# Swaps in an antibody Fv against a Fulvimarina manganoxydans response regulator

Target, a response regulator receiver domain-containing protein from Fulvimarina manganoxydans: MSMSVVIVEDEALIALDLEGIVEDAGFTVAGIAIDMAEALSIVAAAKVDVAIVDLRLAKGCSGLETARHLRMHHGVATLFVSGSMSEDLVRQALSLAPVGFVEKPFTPTQIRQPLDAAHYLKRHIAL

Starting Fv, numbered sequentially along each chain: VH: EVQLVESGGGLVQPGGSLRLSCAASGFTFSESRMHWVRQAPGKGLEWVASIRVTSGPTYYADSVKGRFTISADTSKNTAYLQMNSLRAEDTAVYYCARRHLHHFDYWGQGTLVTVSS VL: DIQMTQSPSSLSASVGDRVTITCRASQRVSGFLALAWYQQKPGKAPKLLIYSATSLQSGVPSRFSGSRSGTDFTLTISSLQPEDFATYYCQQYKFSSRVTFGQGTKVEIK

Backbone model:
């Protein structure tokens, strides 16, 4: 059983790096979105299991709000990524029961391990 | 260095099947992303399929989805394109190419597939 | 679907001319610089010239350059040489290994 992942990240090199990590883990990338509107469009058109979401998106877009909408309306769990994680922001993000938090810069293992854990749970529940 | 050599092209009737091979050398094939790109005579380039060699996944253009299958054999450093239910519009030179980041840094010389009655 | 509209479809130029080729994306590409340019000569495979819209591939002459303005991407040859008469393609990467090529621009001797 393969997981499908959407990446919500507006910095191109980071988004492509994340895509490579997801693919190297054997999972499918359903799309890359630079903001909430694109993320919602992707999940409306395809089944998505997990979102990798940058907490700080450009142009005033909130990664936290994006993750909340994905969780509440589409049942999509989130792996948060951020260059800076204040205690207040992390506390608010925890209310969404995220798959994990990863600080930039990250290693492939820091992204893959939370995704593998989420996949394991999905596989054992679905059996 | 890096070499990509396609083979397996030829003449085939509509509805037929053909399997293309891309023999790779000069790089770590198991860690690579391999693609097929085709070019109909006198026309432009069209992406066909891709594979992340060892971990999967595979991806296909809508025009070939369900008919073509990309695969790889790391013991032979070779990527394959299995083409089934061939149509006249599949007539093209088929290139294999290696992807780095978002672009194709190395290409083979191509193998011609002609689908004709 | 992303469509790449390349213009012109062909052009005639003399050695020494400045040549400009444009590639336009049908979808938003704001902040995302995943576009490449290729040169193809008859009977040969494409050759990478530019990646990430503006980065020159190793071994490619400095007369080639790439630029971007919004959804418009431009390949420029500052002083055309005899070996530059070829067909040029732009290529965009969207996601999940999906790529789209422009229709091509044939550069011919005037």
């Amino acid at each position: 059983m393969s997981m499908s992942v959407v990446i919500v990240e507006d910095e191109a090199l980071i988004a492509l790096d994340l895509e490579g990590i997801v693919e190297d883990a054997g999972f499918t990338v359903a799309g890359i979105a630079i903001d909430m509107a694109e993320a919602l469009s992707i999940v409306a058109a395809a089944k998505v299991d997990v979102a990798i979401v940058d907490l700080r998106l450009a142009k005033g877009c909130s990664g936290l709000e994006t993750a909340r909408h994905l969780r509440m309306h589409h049942g999509v769990a989130t792996l948060f990524v951020s260059g800076s994680m204040s205690e207040d922001l992390v506390r608010q993000a925890l209310s969404l029961a995220p798959v994990g938090f990863v600080e930039k810069p990250f290693t492939p293992t820091q992204i893959r391990q939370p995704l593998d854990a989420a996949h394991y749970l999905k596989r054992h529940i679905a059996l | 260095e890096v070499q990509l050599v396609e083979s397996g092209g030829g003449l085939v009737q509509p509805g037929g099947s053909l399997r293309l091979s891309c023999a790779a050398s000069g790089f770590t094939f198991s860690e690579s992303r391999m693609h097929w790109v085709r070019q109909a005579p006198g026309k432009g380039l069209e992406w066909v399929a891709s594979i992340r060699v060892t971990s999967g996944p595979t991806y296909y253009a809508d025009s070939v989805k369900g008919r073509f299958t990309i695969s790889a054999d790391t013991s032979k450093n070779t990527a394959y394109l299995q083409m089934n239910s061939l149509r006249a519009e599949d007539t093209a030179v088929y290139y294999c190419a290696r992807r780095h980041l978002h672009h194709f840094d190395y290409w083979g010389q191509g193998t011609l597939v002609t689908v004709s009655s | 679907d992303i469509q790449m509209t390349q213009s012109p479809s062909s052009l005639s130029a003399s050695v020494g001319d400045r040549v400009t080729i444009t590639c336009r994306a049908s979808q938003r590409v704001s902040g995302f610089l995943a576009l490449a340019w290729y040169q193809q000569k008859p009977g040969k495979a494409p050759k990478l010239l530019i990646y990430s819209a503006t980065s020159l591939q190793s071994g490619v002459p400095s007369r080639f350059s790439g630029s971007r303005s919004g959804t418009d991407f431009t390949l420029t040859i500052s002083s055309l040489q005899p070996e530059d008469f070829a067909t040029y393609y732009c290529q965009q990467y969207k996601f999940s290994s999906r790529v789209t090529f422009g229709q091509g621009t044939k550069v011919e001797i005037k």

All structures and outcomes here came from computational prediction, not from experiment.

## Heavy-chain R52S + light-chain S96G

Heavy-chain R52 (CDR-H2) formed a salt bridge with target D24. Light-chain S96 (CDR-L3) hydrogen-bonded to target E19 and the V29 backbone. Following these swaps, predicted binding was greatly reduced, and the starting design remained the reference. The variant could not be placed reliably on the target, so its contacts offered no explanation.

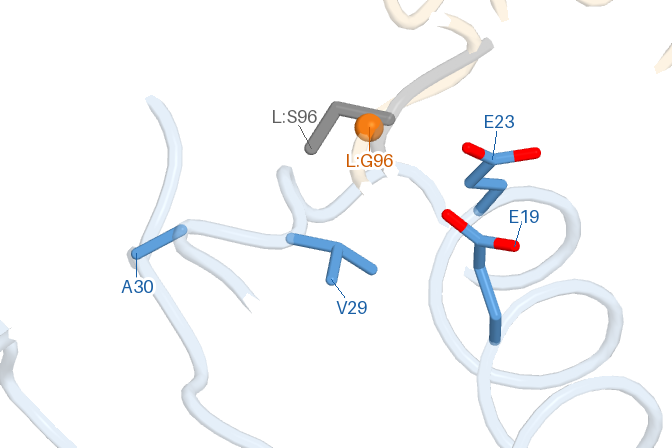
Light-chain S96G, with the old side chain gray, the new residue orange and target E19, E23, V29 and A30 blue. In every panel, a dashed line is a polar contact in that particular model; the discussion ignores those that don't recur across predictions.

## Light-chain G31F + L33E

In CDR-L1, G31 had no lasting contact and L33 grazed target A12. The pair rendered the binder more potent in prediction, and this variant became the reference. F31 packed against target A12, L16 and I32, E33 made no stable contact, and light-chain S30 gained a hydrogen bond to the target I32 backbone. Covering that hydrophobic patch with a ring plausibly helped, though neither swap was tested alone.

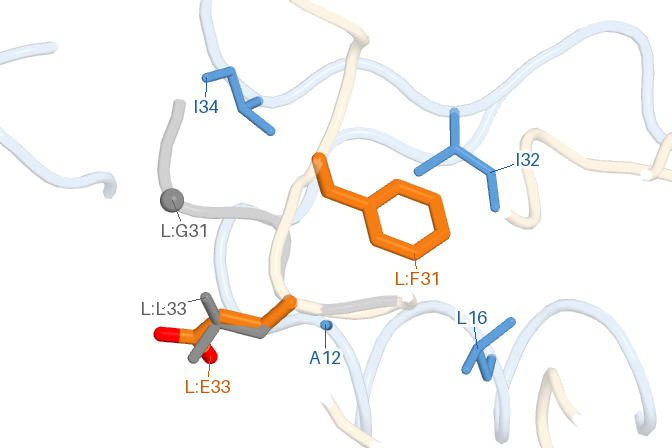
Light-chain G31F + L33E beside target A12, L16, I32 and I34.

## Heavy-chain H102F + light-chain F95Y

Heavy-chain H102 (CDR-H3) just reached target L16, and light-chain F95 (CDR-L3) lay on target A30, G31 and I32. Under these swaps, computed affinity went up, and both were carried forward. In a shifted pose, F102 covered target A12 and L16, Y95 only skimmed its patch, and heavy-chain Y59 gained packing and a hydrogen bond at target V29. The more hydrophobic ring at 102 may have contributed, as may the new pose.

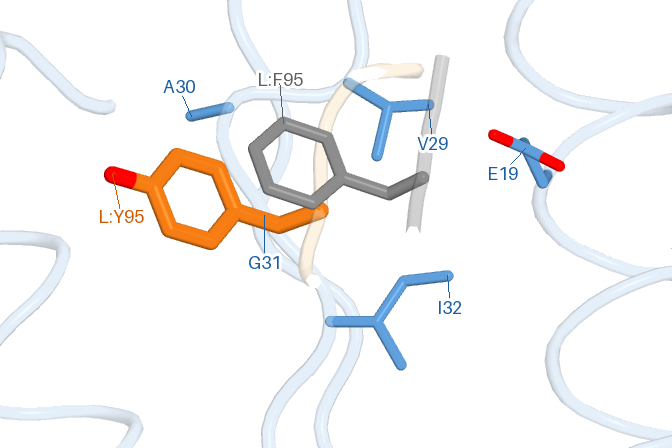
Light-chain F95Y near target V29, A30, G31 and I32.

## Heavy-chain P57S + R99Q

P57 (CDR-H2) rested on target E23, and R99 (CDR-H3) formed a salt bridge with target E19. With both replaced, the binder was predicted to bind less avidly than the reference. S57 hardly reached target E23, Q99 only brushed target L16, and heavy-chain S55 and Y59 lost their hydrogen bonds to the target backbone. Either the missing charge pair or a loop loosened without proline could have been responsible.

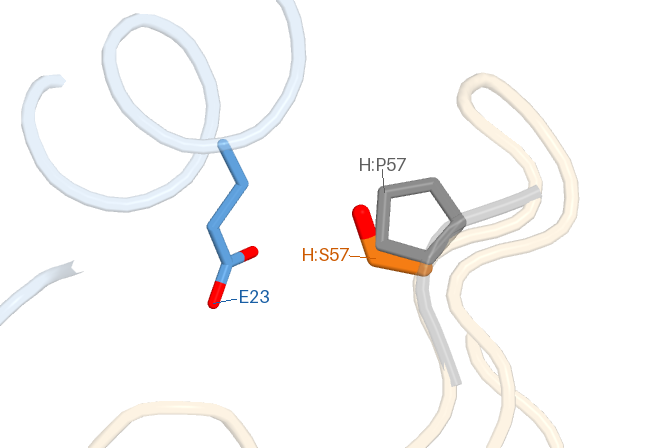
Heavy-chain P57S next to target E23.

## Light-chain Y95F + S96N

Y95 lightly touched target A30, G31 and I32, while S96 hydrogen-bonded to the target A30 backbone. Following the swaps, modelled binding was essentially unaltered, and the reference stood. F95 made a backbone-to-backbone hydrogen bond with target I32 and packed against E38 and I42, whereas N96 kept only glancing contacts. Gains at one position may have offset the loss at the other.

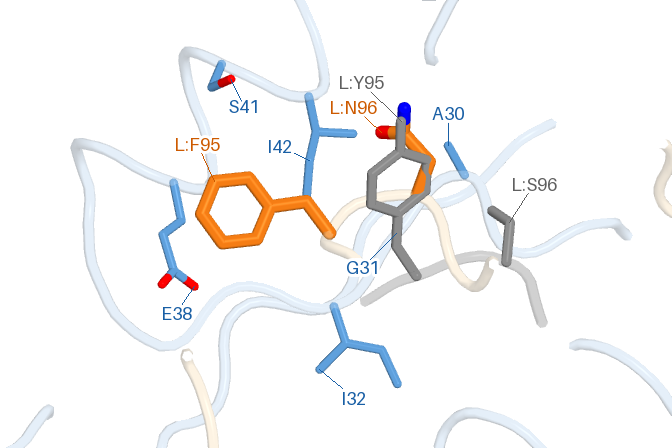
Light-chain Y95F + S96N with target A30, G31, I32, E38 and I42.

## Heavy-chain P57A + F102I

P57 sat against target E23, and F102 against target A12 and L16. These swaps left the binder far less potent in prediction than the reference. The pose moved, A57 lost steady contact, and I102 scarcely met target L16. Salt bridges from heavy-chain R33 to target E23 and heavy-chain R99 to target E19 also disappeared. Beta-branched isoleucine may have fitted the helix surface poorly, but its effect could not be separated from losing proline.

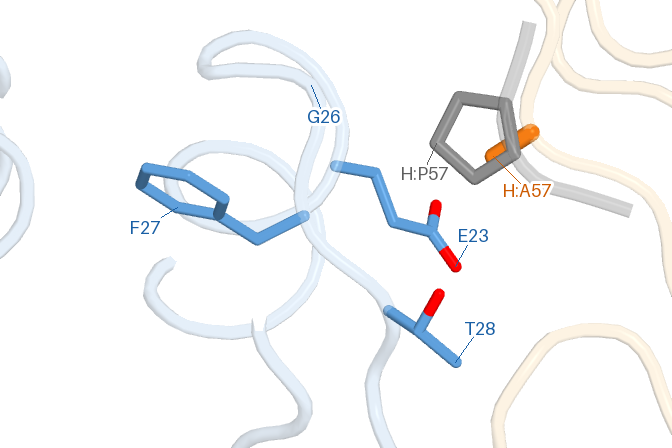
Heavy-chain P57A beside target E23, G26, F27 and T28.

## Light-chain F31Y + E33R

In the reference, F31 nestled among target D10, E11, A12, A15, I32 and I34, and E33 touched target A12. Under this pair, predicted affinity went down sharply. Y31 hydrogen-bonded to the target E9 backbone but kept only the I32 and I34 packing, and R33 found no partner. Light-chain S30 also lost its hydrogen bond to target E38. Satisfying the new hydroxyl may have drawn the ring away from the target helix.

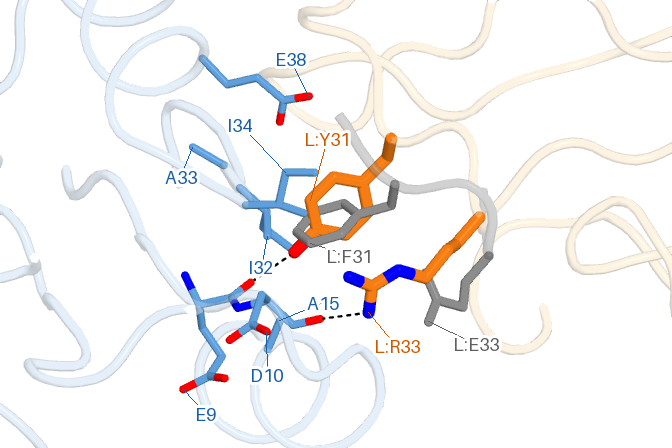
Light-chain F31Y + E33R near target E9, D10, A15, I32 and I34.

## Heavy-chain S55Q + Y59D + light-chain S97T

In CDR-H2, S55 hydrogen-bonded to target D24 and the E23 backbone. Y59 bonded to target E23 and the V29 backbone while lying across E23, T28 and V29. Light-chain S97 grazed target E19. With these swaps, the binder was expected to bind much less avidly than the reference. Q55 kept the bond to target D24 and T97 stayed peripheral, but D59 held no contact. The likeliest cost was trading a well-connected ring for a short carboxylate beside an acidic surface.

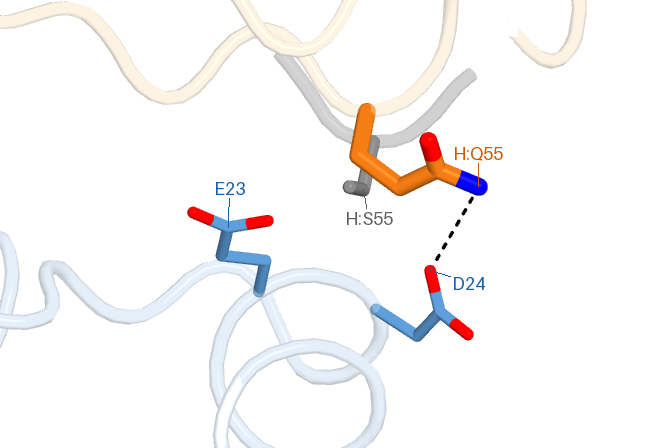
Heavy-chain S55Q with target E23 and D24.

## Heavy-chain P57A + light-chain F32D

Heavy-chain P57 leaned on target E23, while light-chain F32 (CDR-L1) had no persistent contact in the reference. Following the swaps, computed binding was reduced. A57 still met target E23 and D32 stayed clear, but heavy-chain S55 lost its hydrogen bond to target D24 and light-chain F31 left target A15. The effect seemed indirect, perhaps arising from altered loop shapes.

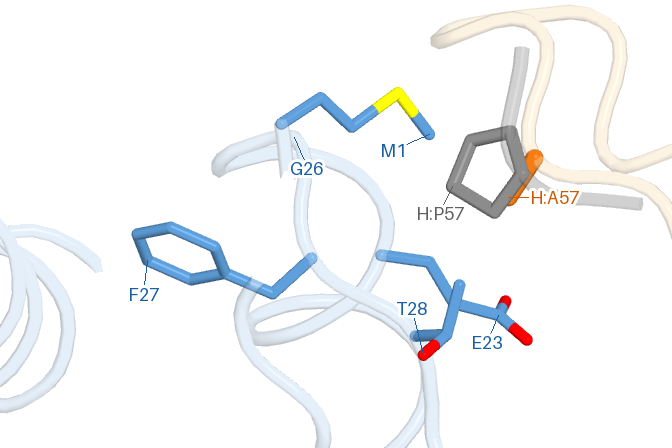
Heavy-chain P57A near target E23, G26, F27 and T28.

## Heavy-chain Y59K + L101I + light-chain R28Y

Heavy-chain Y59 engaged target E23, T28 and V29, and heavy-chain L101 (CDR-H3) touched target L16. Light-chain R28 (CDR-L1) formed a salt bridge with target D35. The swaps rendered the modelled binder far less potent than the reference. In an altered pose, K59 paired with target E23, which heavy-chain R33 released. I101 met target L13 and L16, and Y28 had no stable contact. Lysine's new salt bridge apparently could not make up for the lost packing and polar contacts.

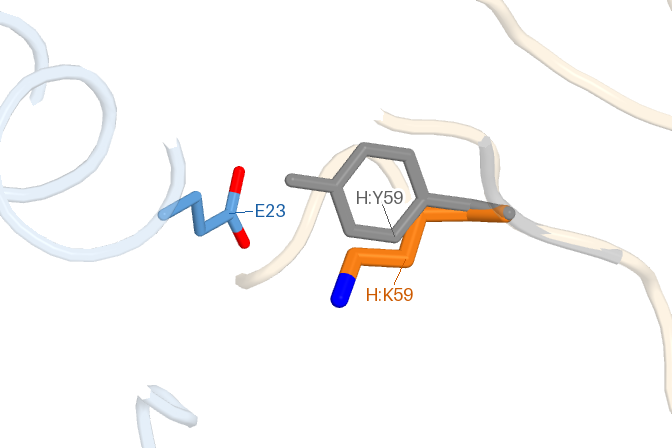
Heavy-chain Y59K beside target E23.

## Heavy-chain R99N + F102W

R99 paired with target E19, and F102 covered target A12 and L16. Under these CDR-H3 swaps, predicted affinity fell far below that of the reference. No dependable complex emerged, so crowding by tryptophan and loss of the charge pair remained only guesses.

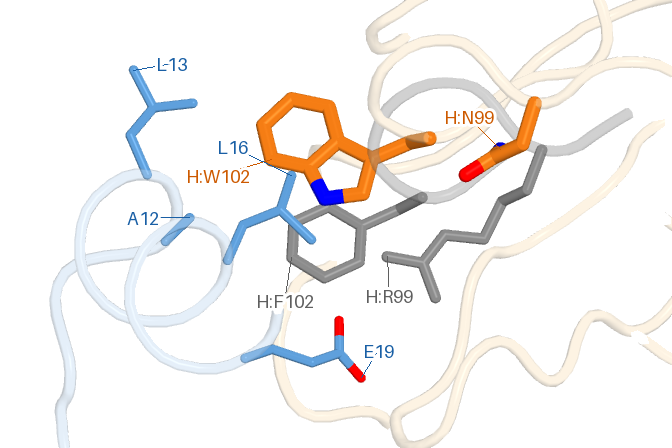
Heavy-chain R99N + F102W with target A12, L13, L16 and E19.

## Heavy-chain L101R + light-chain Y95F

Heavy-chain L101 lay against target L16, and light-chain Y95 skimmed target A30, G31 and I32. With these swaps, the binder was predicted to bind about as before, and neither was kept. R101 still packed against target L16, presumably through its aliphatic stem, and F95 reached target I42. Both positions appeared fairly tolerant.

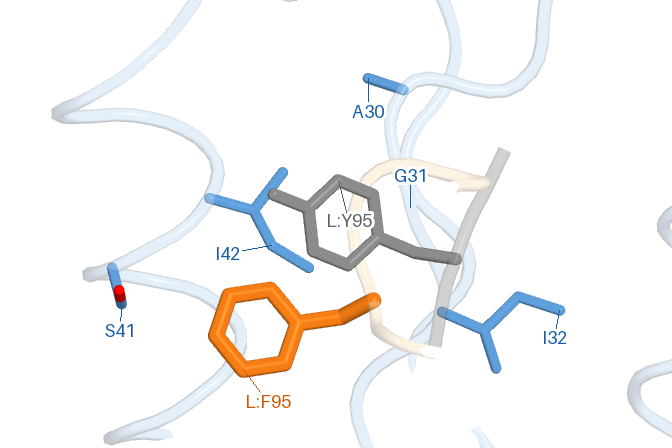
Light-chain Y95F near target A30, G31, I32 and I42.

## Heavy-chain R52V + F102L + light-chain S30M

Heavy-chain R52 touched target E23 and formed a salt bridge with D24, while heavy-chain F102 covered target A12 and L16. Light-chain S30 (CDR-L1) met target I34 and hydrogen-bonded to E38. Following the swaps, predicted binding was enhanced, and this variant became the reference.

The binder settled differently, with M30 across target D10, A12, A15 and I32, V52 on target E23 and L102 on target L16. Heavy-chain R33 took over the salt bridge to target D24, and light-chain F31 regained target L16, although heavy-chain R99 released target E19. Methionine's flexible nonpolar chain probably extended the hydrophobic contact, and the smaller valine may have made room for the new pose.

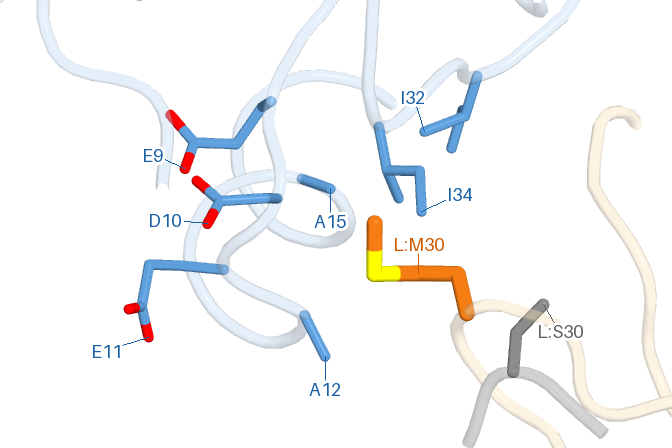
Light-chain S30M among target D10, A12, A15, I32 and I34.

## Heavy-chain V52R + light-chain M30S

Heavy-chain V52 rested on target E23, and light-chain M30 on target D10, A12, A15 and I32. Reverting both made the binder much less potent in prediction. The pose shifted, R52 reclaimed target D24 from heavy-chain R33, and S30 only brushed target I34 and E38. Since heavy-chain L102 remained, it seemed insufficient for the earlier gain without V52, M30 or both.

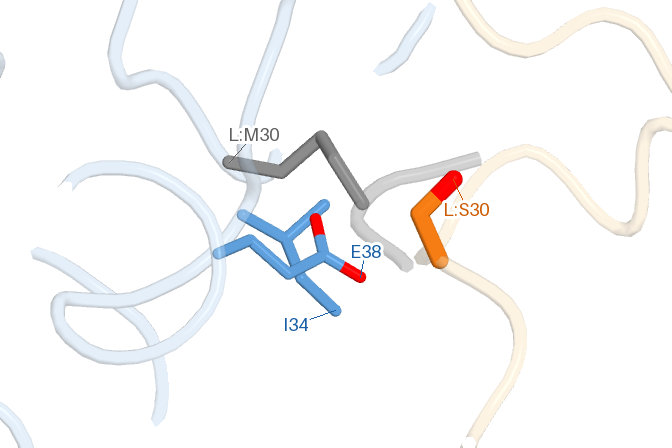
Light-chain M30S beside target I34 and E38.

## Heavy-chain V52R + P57S + light-chain M30S

Heavy-chain V52 met target E23, heavy-chain P57 spanned target E23, G26 and F27, and light-chain M30 covered the patch around target A12. Under these swaps, computed affinity dropped steeply from the reference. In a changed pose, R52 formed salt bridges with target E23 and D24, S57 hardly reached target E23, and S30 hydrogen-bonded to target E38. Heavy-chain Y59 lost target T28 and its bond to the V29 backbone. The added polar contacts apparently did not repay these losses.

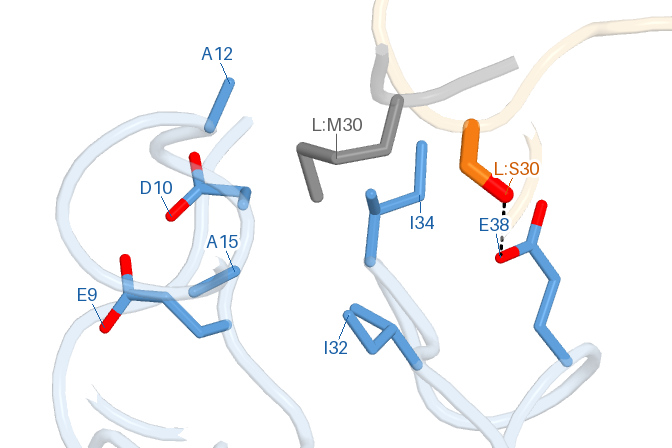
Light-chain M30S with target D10, A12, A15, I32 and E38.

## Heavy-chain V52R + P57S + light-chain T54S

Heavy-chain V52 and P57 both touched target E23, the proline also reaching G26 and F27. Light-chain T54 (CDR-L2) had no lasting contact. With these swaps, the binder was expected to bind far less avidly than the reference. R52 met target G20, E23 and D24, S57 grazed target E23, and S54 stayed clear. The pose moved, and heavy-chain R33 and Y59 again lost contacts. Light-chain M30 was still present, which pointed to the CDR-H2 swaps as the likely cause.

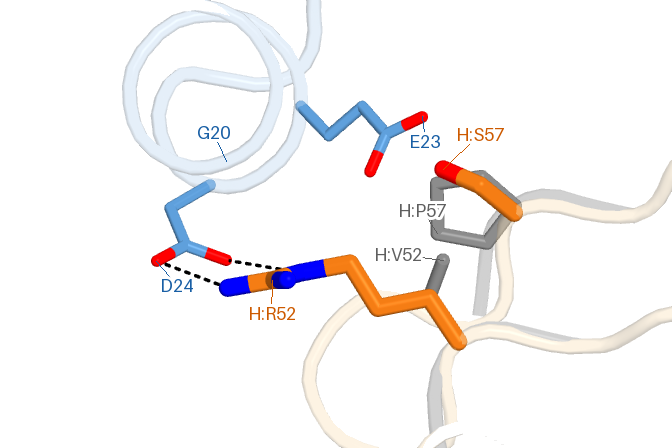
Heavy-chain V52R + P57S near target G20, E23 and D24.

## Heavy-chain V52R + P57S + L102F

V52 lay on target E23, P57 on target E23, G26 and F27, and L102 on target L16. Following the swaps, modelled binding was reduced, and the reference stood. In a shifted pose, R52 paired with target D24, S57 skimmed target E23, and heavy-chain R33 lost its salt bridges. F102 covered target A12 and L16, which may have softened the loss, as phenylalanine had earlier been favored alongside R52.

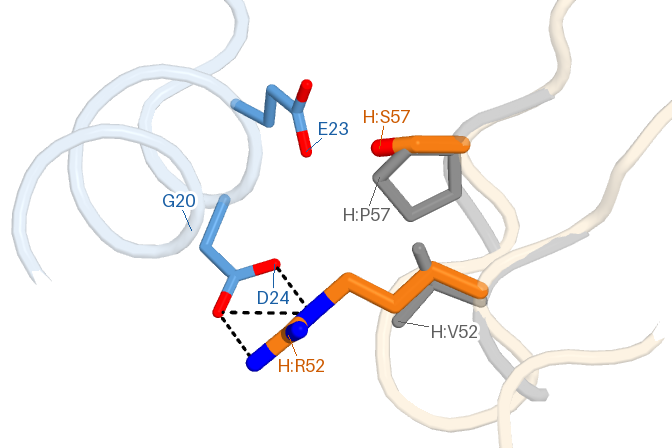
Heavy-chain V52R + P57S beside target G20, E23 and D24.

## The final design and what the predictions favored

The best design came from heavy-chain R52V + F102L + light-chain S30M and was predicted to bind far better than the start. Altogether it carried heavy-chain R52V + H102L and light-chain S30M + G31F + L33E + F95Y.

Final sequence: VH: EVQLVESGGGLVQPGGSLRLSCAASGFTFSESRMHWVRQAPGKGLEWVASIVVTSGPTYYADSVKGRFTISADTSKNTAYLQMNSLRAEDTAVYYCARRHLLHFDYWGQGTLVTVSS VL: DIQMTQSPSSLSASVGDRVTITCRASQRVMFFEALAWYQQKPGKAPKLLIYSATSLQSGVPSRFSGSRSGTDFTLTISSLQPEDFATYYCQQYKYSSRVTFGQGTKVEIK

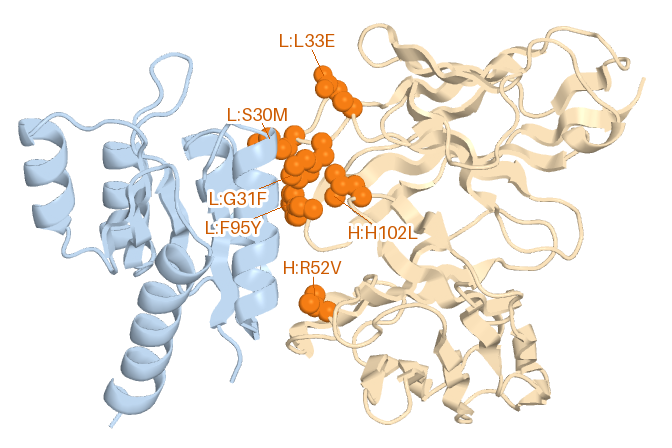
The final complex, with the target pale blue, the binder pale orange and side chains that differ from the start as orange spheres.

The predictions favored nonpolar cover over target A12, A15, L16 and I32, supplied by light-chain M30 and F31 and heavy-chain L102. Phenylalanine also served at heavy-chain 102 in an earlier pose, and either tyrosine or phenylalanine appeared acceptable at light-chain 95.

Around acidic target E23 and D24, they favored heavy-chain R33 for salt bridges, with a compact V52, a small hydrogen-bonding S55 and a rigid P57 nearby. Heavy-chain Y59 added ring packing and hydrogen bonds to target E23 and the V29 backbone. Light-chain Y93 and S96 supplied hydrogen bonds to target E19.

Predicted binding fell in every variant that replaced heavy-chain P57 or Y59, restored heavy-chain R52, put isoleucine or tryptophan at heavy-chain 102, or added a hydroxyl to light-chain F31. Those swaps always came with others, so individual blame remained an inference. Overall, the predictions favored close packing and hydrogen bonds to the target backbone over extra salt bridges gained at their expense.